Interviewer: The target is the protein translation factor SUI1 homolog from Thermoplasma volcanium: MKDKNFTGMPKELQPWEGFGREAQAVKIVVDKRRYGKFVTIIEGIDPKIEDIEKIAKELKKKVASGGTVKEGRIIELQGDHRQEVKKFLEDMGFKVSVEQ

The starting binder is a nanobody: EVQLLESGGGLVQPGGSLRLSCAASGFTIFHSHMSWVRQAPGKGPEWVSGIIPITDTAYYADSVQGRFTISRDNSKNTLYLQMNSLRAEDTAVYYCARKERLEDSSTGEPSYTVSRGQGTLVTVSS

Predicted starting complex, target first:
Amino acid sequence: MKDKNFTGMPKELQPWEGFGREAQAVKIVVDKRRYGKFVTIIEGIDPKIEDIEKIAKELKKKVASGGTVKEGRIIELQGDHRQEVKKFLEDMGFKVSVEQ
Amino acid sequence: EVQLLESGGGLVQPGGSLRLSCAASGFTIFHSHMSWVRQAPGKGPEWVSGIIPITDTAYYADSVQGRFTISRDNSKNTLYLQMNSLRAEDTAVYYCARKERLEDSSTGEPSYTVSRGQGTLVTVSS
Repeated sequence: MKDKNFTGMPKELQPWEGFGREAQAVKIVVDKRRYGKFVTIIEGIDPKIEDIEKIAKELKKKVASGGTVKEGRIIELQGDHRQEVKKFLEDMGFKVSVEQ
Repeated sequence: EVQLLESGGGLVQPGGSLRLSCAASGFTIFHSHMSWVRQAPGKGPEWVSGIIPITDTAYYADSVQGRFTISRDNSKNTLYLQMNSLRAEDTAVYYCARKERLEDSSTGEPSYTVSRGQGTLVTVSS
């Protein structure tokens, strides 16, 4: 792949890109709760590679919403944030799918 | 505008230590794929070390593993490279590099933008 910026760095520097994130199959699910409320659930982030609490903290800041980490590996955010979360995680190098 | 400014290079004896800094503006280091790349005189560029966004997981070229440590200070938006047990072959201009994925991958092939500063010279000589 040809580098399209002005740094002049060749593609041979690829070994540093995507360290473990492209192999993580991250899935976003939106669950509908009572009274028309939604929860965005993020699964598939590998806790052996990633700091789940730091990622959750940054996601909560991005979507300006509350949330929690369950079982040390699942992130739940209050509200339906599927598109914002997908973009955020893809920008961070994750391969992301949205259920439905 | 994105800017990267490397500093901390200099002349050091073999076995010595040096800490490089890279001050960034126009983007957030914490949320970016960041690397150190070096280029020795008359040679092509060589990737040295990288750190992934948000997580503190770091990676190193075999040639520096165990001697160099990449880190960042998010309050100062600054990337660091701690270089210990320096050798003559570590002599190079060291660059701080940011790799970013381009949105136009709708053509089916990923593409990337890489930015770097002007570099800082490290000379290891007795």

Designer: Every structure and binding outcome here is a computed prediction, not a measurement.

Interviewer: What is the verdict on K99R in the binder's CDR3, numbering each chain sequentially?

Designer: Predicted to be beneficial. K99 rests against target W16 and E17, whereas arginine forms a salt bridge with target E22. Its longer reach and broad charged tip probably suit that carboxylate. This variant becomes the reference, which we build on and compare against.

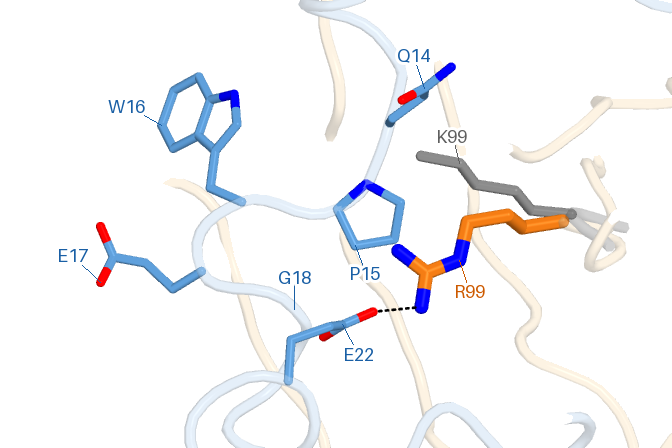
K99R, with the old side chain gray, the new one orange, and target residues including W16, E17 and E22 blue. Each close-up shows one of several predicted models, with close polar atoms joined by dashes; the text counts only contacts that most of the models share.

Interviewer: Would you estimate that T55K, in CDR2, improves, impairs or maintains binding?

Designer: It likely impairs it severely. T55 hydrogen-bonds to target R21, E50 and the backbone of D51. With lysine, the binder cannot be placed reliably. Presumably the long chain cannot reproduce a hydroxyl's close bonds, despite the acids nearby. T55 stays.

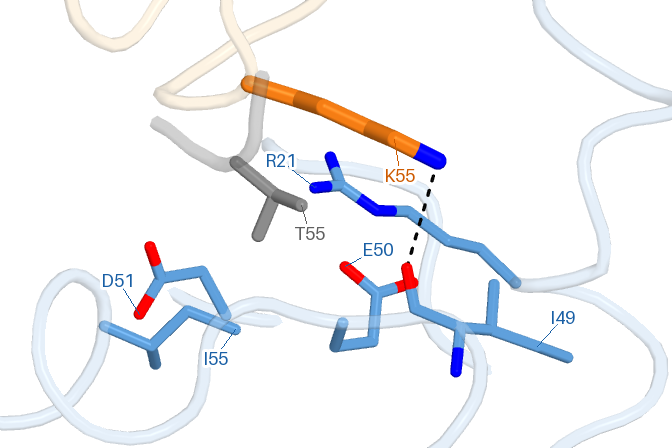
T55K beside target R21, E50 and D51.

Interviewer: Does Y59M/A97M/E103D leave binding better or worse than the reference?

Designer: Far worse, by prediction, so it is dropped. In the reference, CDR2's Y59 lies against target F19, while CDR3's A97 touches target M9 and its E103 pairs with target K87. The variant has no dependable binding geometry. Losing a ring, adding bulk or shortening the acid could each be responsible.

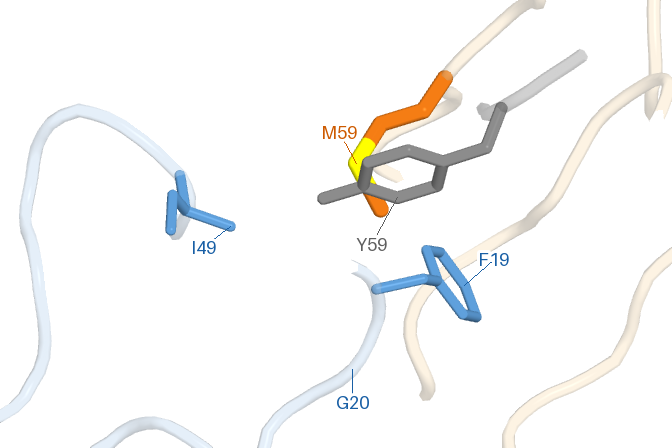
Y59M with target F19, G20 and I49.

Interviewer: Could H31Y/R101G/Y112W give a tighter hold?

Designer: No, the modelled hold is looser, and the reference stands. In CDR1, tyrosine keeps histidine's hydrogen bond to target E58. In CDR3, glycine gives up arginine's contact with target E90, and W112 trades a hydrogen bond to target E22 for contacts with target N5, T7, M9 and E17. The binder shifts and its R99 and E103 salt bridges disappear, which may outweigh the new packing.

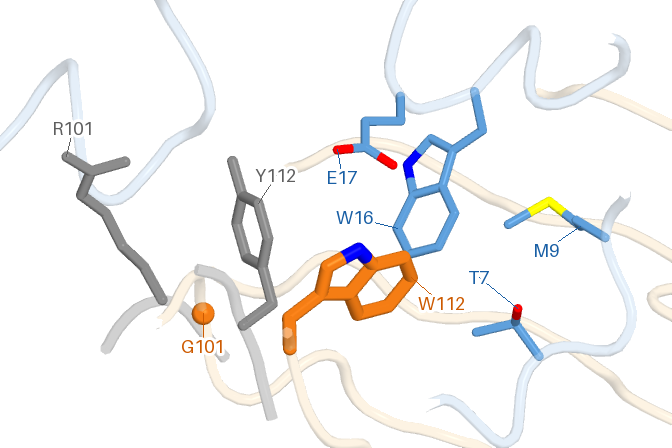
Y112W and R101G, with the old binder overlaid on the new pose, and target T7, M9, W16 and E17.

Interviewer: Does H31Y/H33Q/T55S give better affinity than the reference?

Designer: Yes, better predicted affinity. In CDR1, Y31 retains its contacts with target E58 and M92 and adds packing against E58. H33 only grazed the target, but Q33 settles against target F19 as the binder shifts. In CDR2, serine's hydroxyl keeps the bonds to target E50 and D51, though not R21. Closer CDR1 packing may explain the gain, but no mutation is isolated. All three enter the reference.

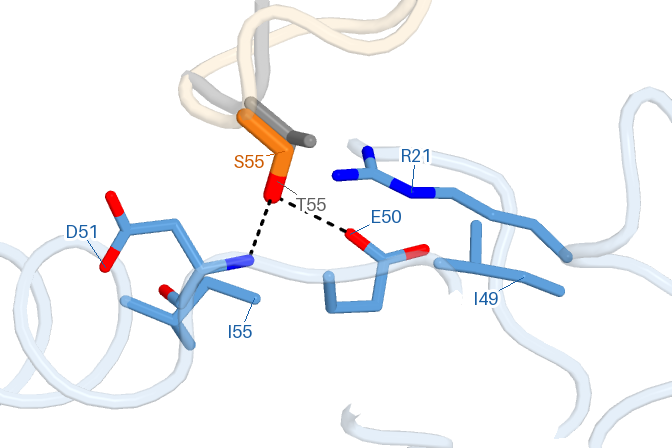
T55S among target R21, E50 and D51.

Interviewer: Your verdict on I52L/Y59F/P110T?

Designer: Slightly beneficial in the predictions, so this is the new reference. In CDR2, L52 stays against target R21 but leaves target F19. F59 still packs against F19, without tyrosine's bond to its backbone, suggesting that the hydroxyl is dispensable. CDR3 position 110 makes no lasting contact either way. These contacts do not explain the small gain.

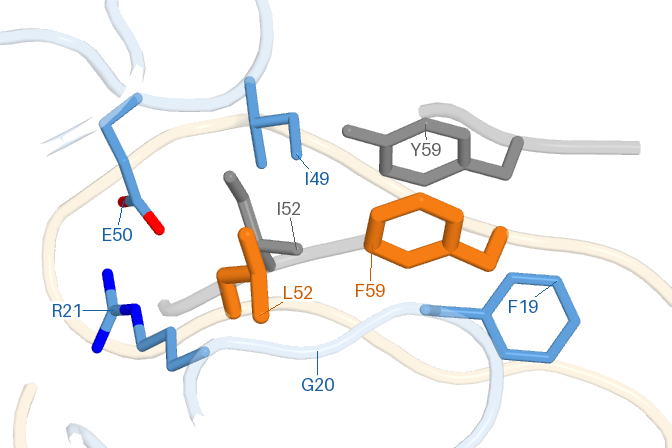
I52L and Y59F near target F19, R21 and I49.

Interviewer: What do you expect R101G/T113F/V114D, all in CDR3, to do to binding?

Designer: Likely impair it, so the reference is kept. Glycine removes the salt bridge to target E90. Positions 113 and 114, previously almost uninvolved, now engage: F113 meets target T7, M9, Q14 and W16, and D114 bonds backbone to backbone with target K4 and N5. But the binder moves, and its framework W47 leaves target F19. The added contacts apparently do not repay the losses.

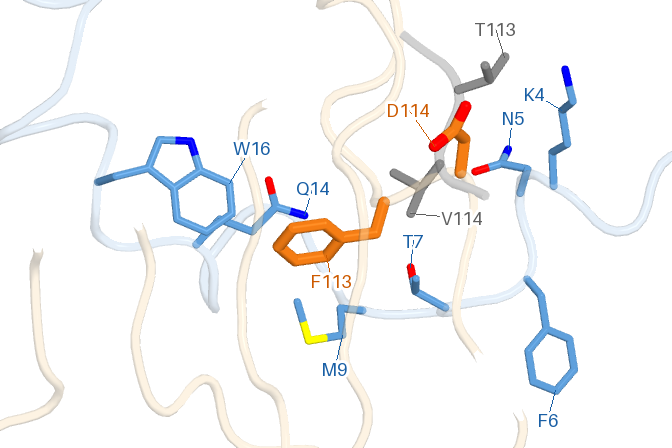
V114D and T113F with target K4, N5, T7, M9 and W16.

Interviewer: Is binding better or worse with L52Y/P53D/D56Q in CDR2?

Designer: Computed to be far worse, and none is kept. In the reference, L52 and P53 lean on target R21, P53 also touches target M92, and D56 forms a salt bridge with target K54. No trustworthy complex emerges afterwards. Plausibly, crowding the loop, replacing its rigid proline with an acid, or neutralizing D56 spoils the fit.

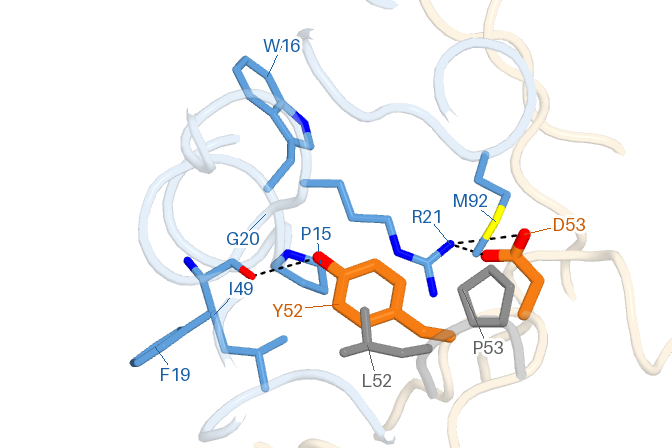
L52Y and P53D beside target F19, R21 and M92.

Interviewer: Could Q33H/R101G/E109D tighten the grip?

Designer: No, a looser grip is predicted, leaving the reference unchanged. CDR1's Q33 now sits against target W16 and M92, which histidine only brushes. In CDR3, position 109 has no stable contact with either acid, and glycine again forfeits the bridge to target E90. Each variant with R101G has fared worse, which casts suspicion on it, though it always has company.

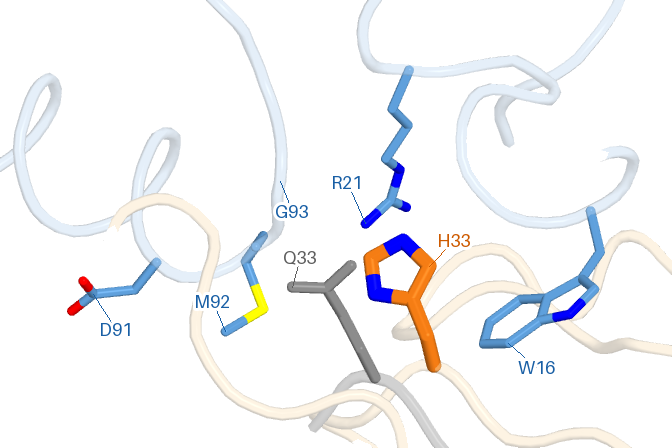
Q33H with target W16, R21 and M92.

Interviewer: Does F59Y/T110I/V114Y have better affinity than the reference?

Designer: No, its predicted affinity is probably poorer, so it is set aside. In CDR2, Y59 regains the bond to target F19's backbone. In CDR3, I110 skims target M1, and Y114 reaches target K4, F6, Q14 and E17, where valine only grazed F6. Elsewhere, binder Y31, W47 and P53 lose packing against target F88, P15 and M92, respectively. Such mixed changes offer no clear explanation.

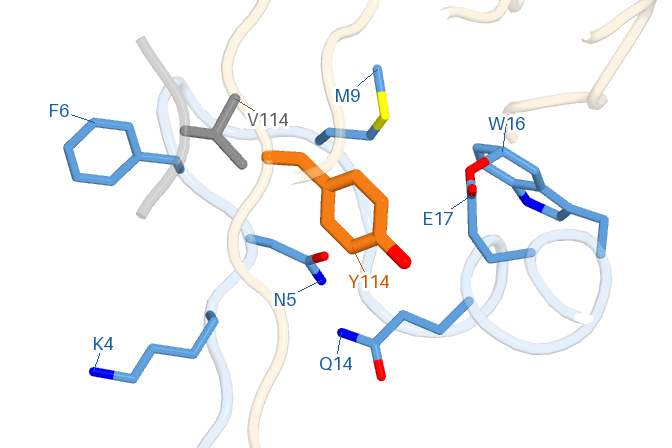
V114Y near target K4, F6, Q14 and E17.

Interviewer: And the verdict on R99W/R101W/V114W in CDR3?

Designer: Detrimental, as modelled. W99 spreads over target Q14 through E17 and F19, W101 lies against target E90 and K95, and W114 meets target M9. However, the salt bridges to target E22 and E90 are gone, and the binder shifts. These acidic sites seem to prefer a positive partner to a large ring. The reference stays.

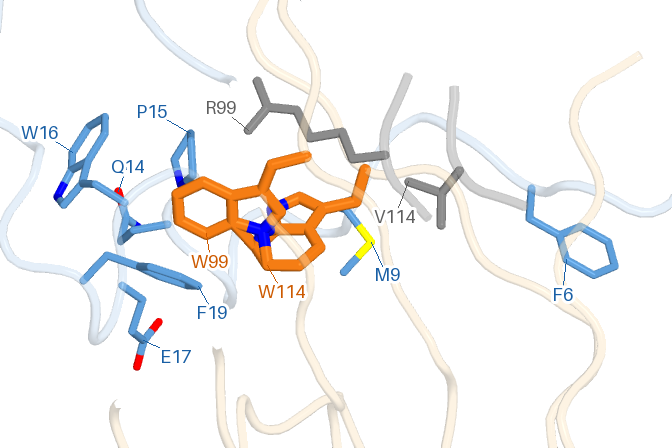
R99W and V114W with target M9, P15, W16 and F19.

Interviewer: Should Q33F/L52K/S55A improve, impair or maintain binding?

Designer: It is expected to impair it greatly, and is discarded. In CDR1, F33 keeps glutamine's partners and adds target F19 and G93. In CDR2, K52 pairs with target E50 but puts a positive charge beside target R21, where leucine packed. Alanine loses the bonds that S55 makes in the reference to target R21, E50 and D51. Repulsion and the missing hydroxyl are both plausible causes.

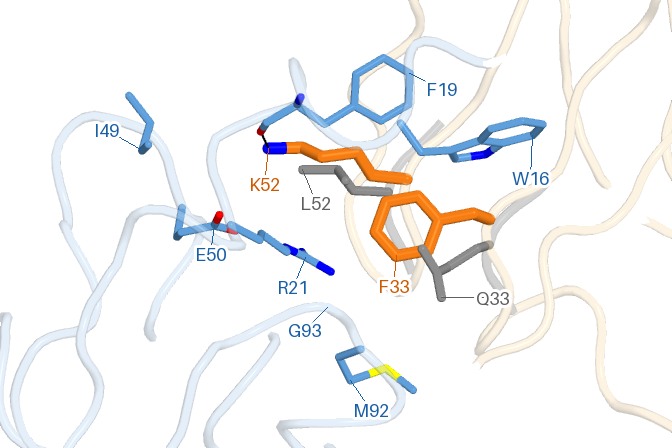
Q33F and L52K among target W16, F19, R21, E50 and M92.

Interviewer: Tell me whether S111Y, in CDR3, leaves binding better or worse.

Designer: Neither; predicted binding looks about equal. Serine touches target K2, whereas tyrosine only glances off target T7 as the binder resettles. The ring seems to find little to hold, and the reference keeps S111.

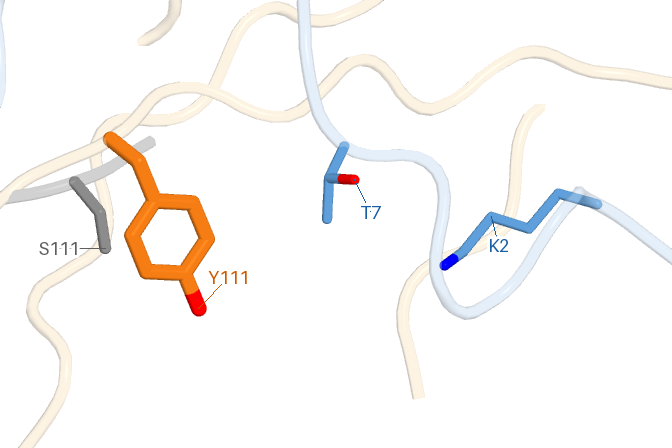
S111Y with target K2 and T7.

Interviewer: Could Q33N/S55K/R99F hold the target more tightly?

Designer: No, the computed hold is far looser, so we keep the reference. There is no credible arrangement from which to read new contacts. The mutations shorten the CDR1 side chain touching target W16 and M92, remove the CDR2 hydroxyl, and abolish CDR3's bridge to target E22. Lysine at 55 was very damaging alone, making it the leading suspect.

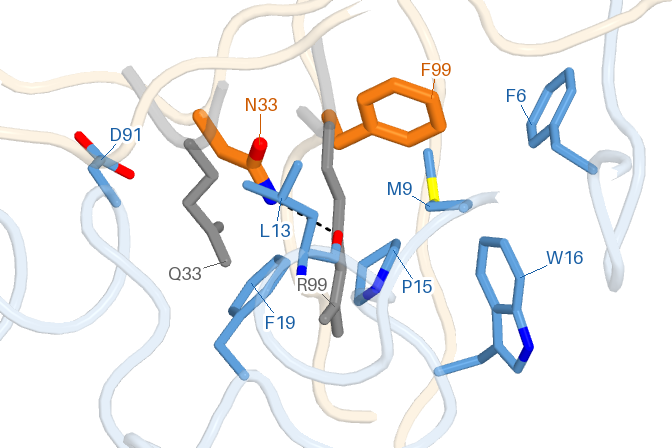
R99F and Q33N near target P15, W16 and F19.

Interviewer: Does L102R, in CDR3, improve affinity?

Designer: No, predicted affinity is about equal, and L102 remains. Neither side chain keeps in contact with the target, which may explain the tolerance. The binder does shift, losing its R99 bridge to target E22 while gaining contacts near the target's N-terminus, so that bridge may not be indispensable.

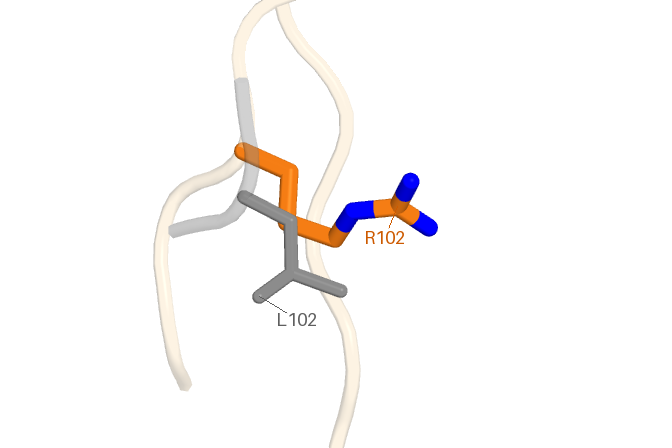
L102R, with the old binder overlaid on the new pose and no target residue near enough to draw.

Interviewer: Which design is best overall?

Designer: The one carrying H31Y/H33Q/I52L/T55S/Y59F/K99R/P110T. It is predicted to bind far better than the start, with moderate confidence in the modelled interface. Its sequence is: EVQLLESGGGLVQPGGSLRLSCAASGFTIFYSQMSWVRQAPGKGPEWVSGILPISDTAFYADSVQGRFTISRDNSKNTLYLQMNSLRAEDTAVYYCARRERLEDSSTGETSYTVSRGQGTLVTVSS

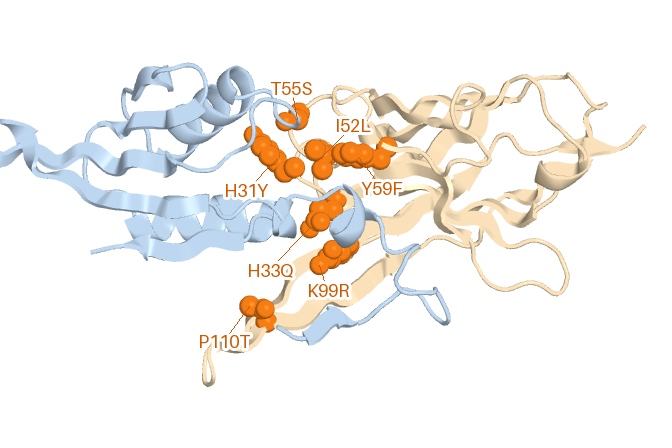
The whole final complex, with the target pale blue, the binder pale orange, and side chains that differ from the start as orange spheres.

Interviewer: What does this target want from a binder?

Designer: The predictions favor a closely fitting CDR2, with a small hydroxyl side chain at binder position 55 for target R21, E50 and D51. Around it, the best design has nonpolar L52 and P53 against target R21, acidic D56 opposite target K54, and an aromatic ring at 59 on target F19. Binder I54, never varied, nestles among target I55, F88 and M92.

In CDR1, they favor Y31 against target E58 and F88, and Q33 against target W16 and M92, although that support comes from combined mutations. In CDR3, they favor arginines at 99 and 101, facing target E22 and E90; only the benefit at 99 is shown alone.

They argue against lysine at 55 and, less directly, against removing that position's hydroxyl, putting bulk or charge at 52 and 53, or giving up R101. Variants with larger aromatics at binder positions 111 to 114 often add contacts, yet none improves predicted binding, so extra contact there is a poor reason to disturb the existing fit.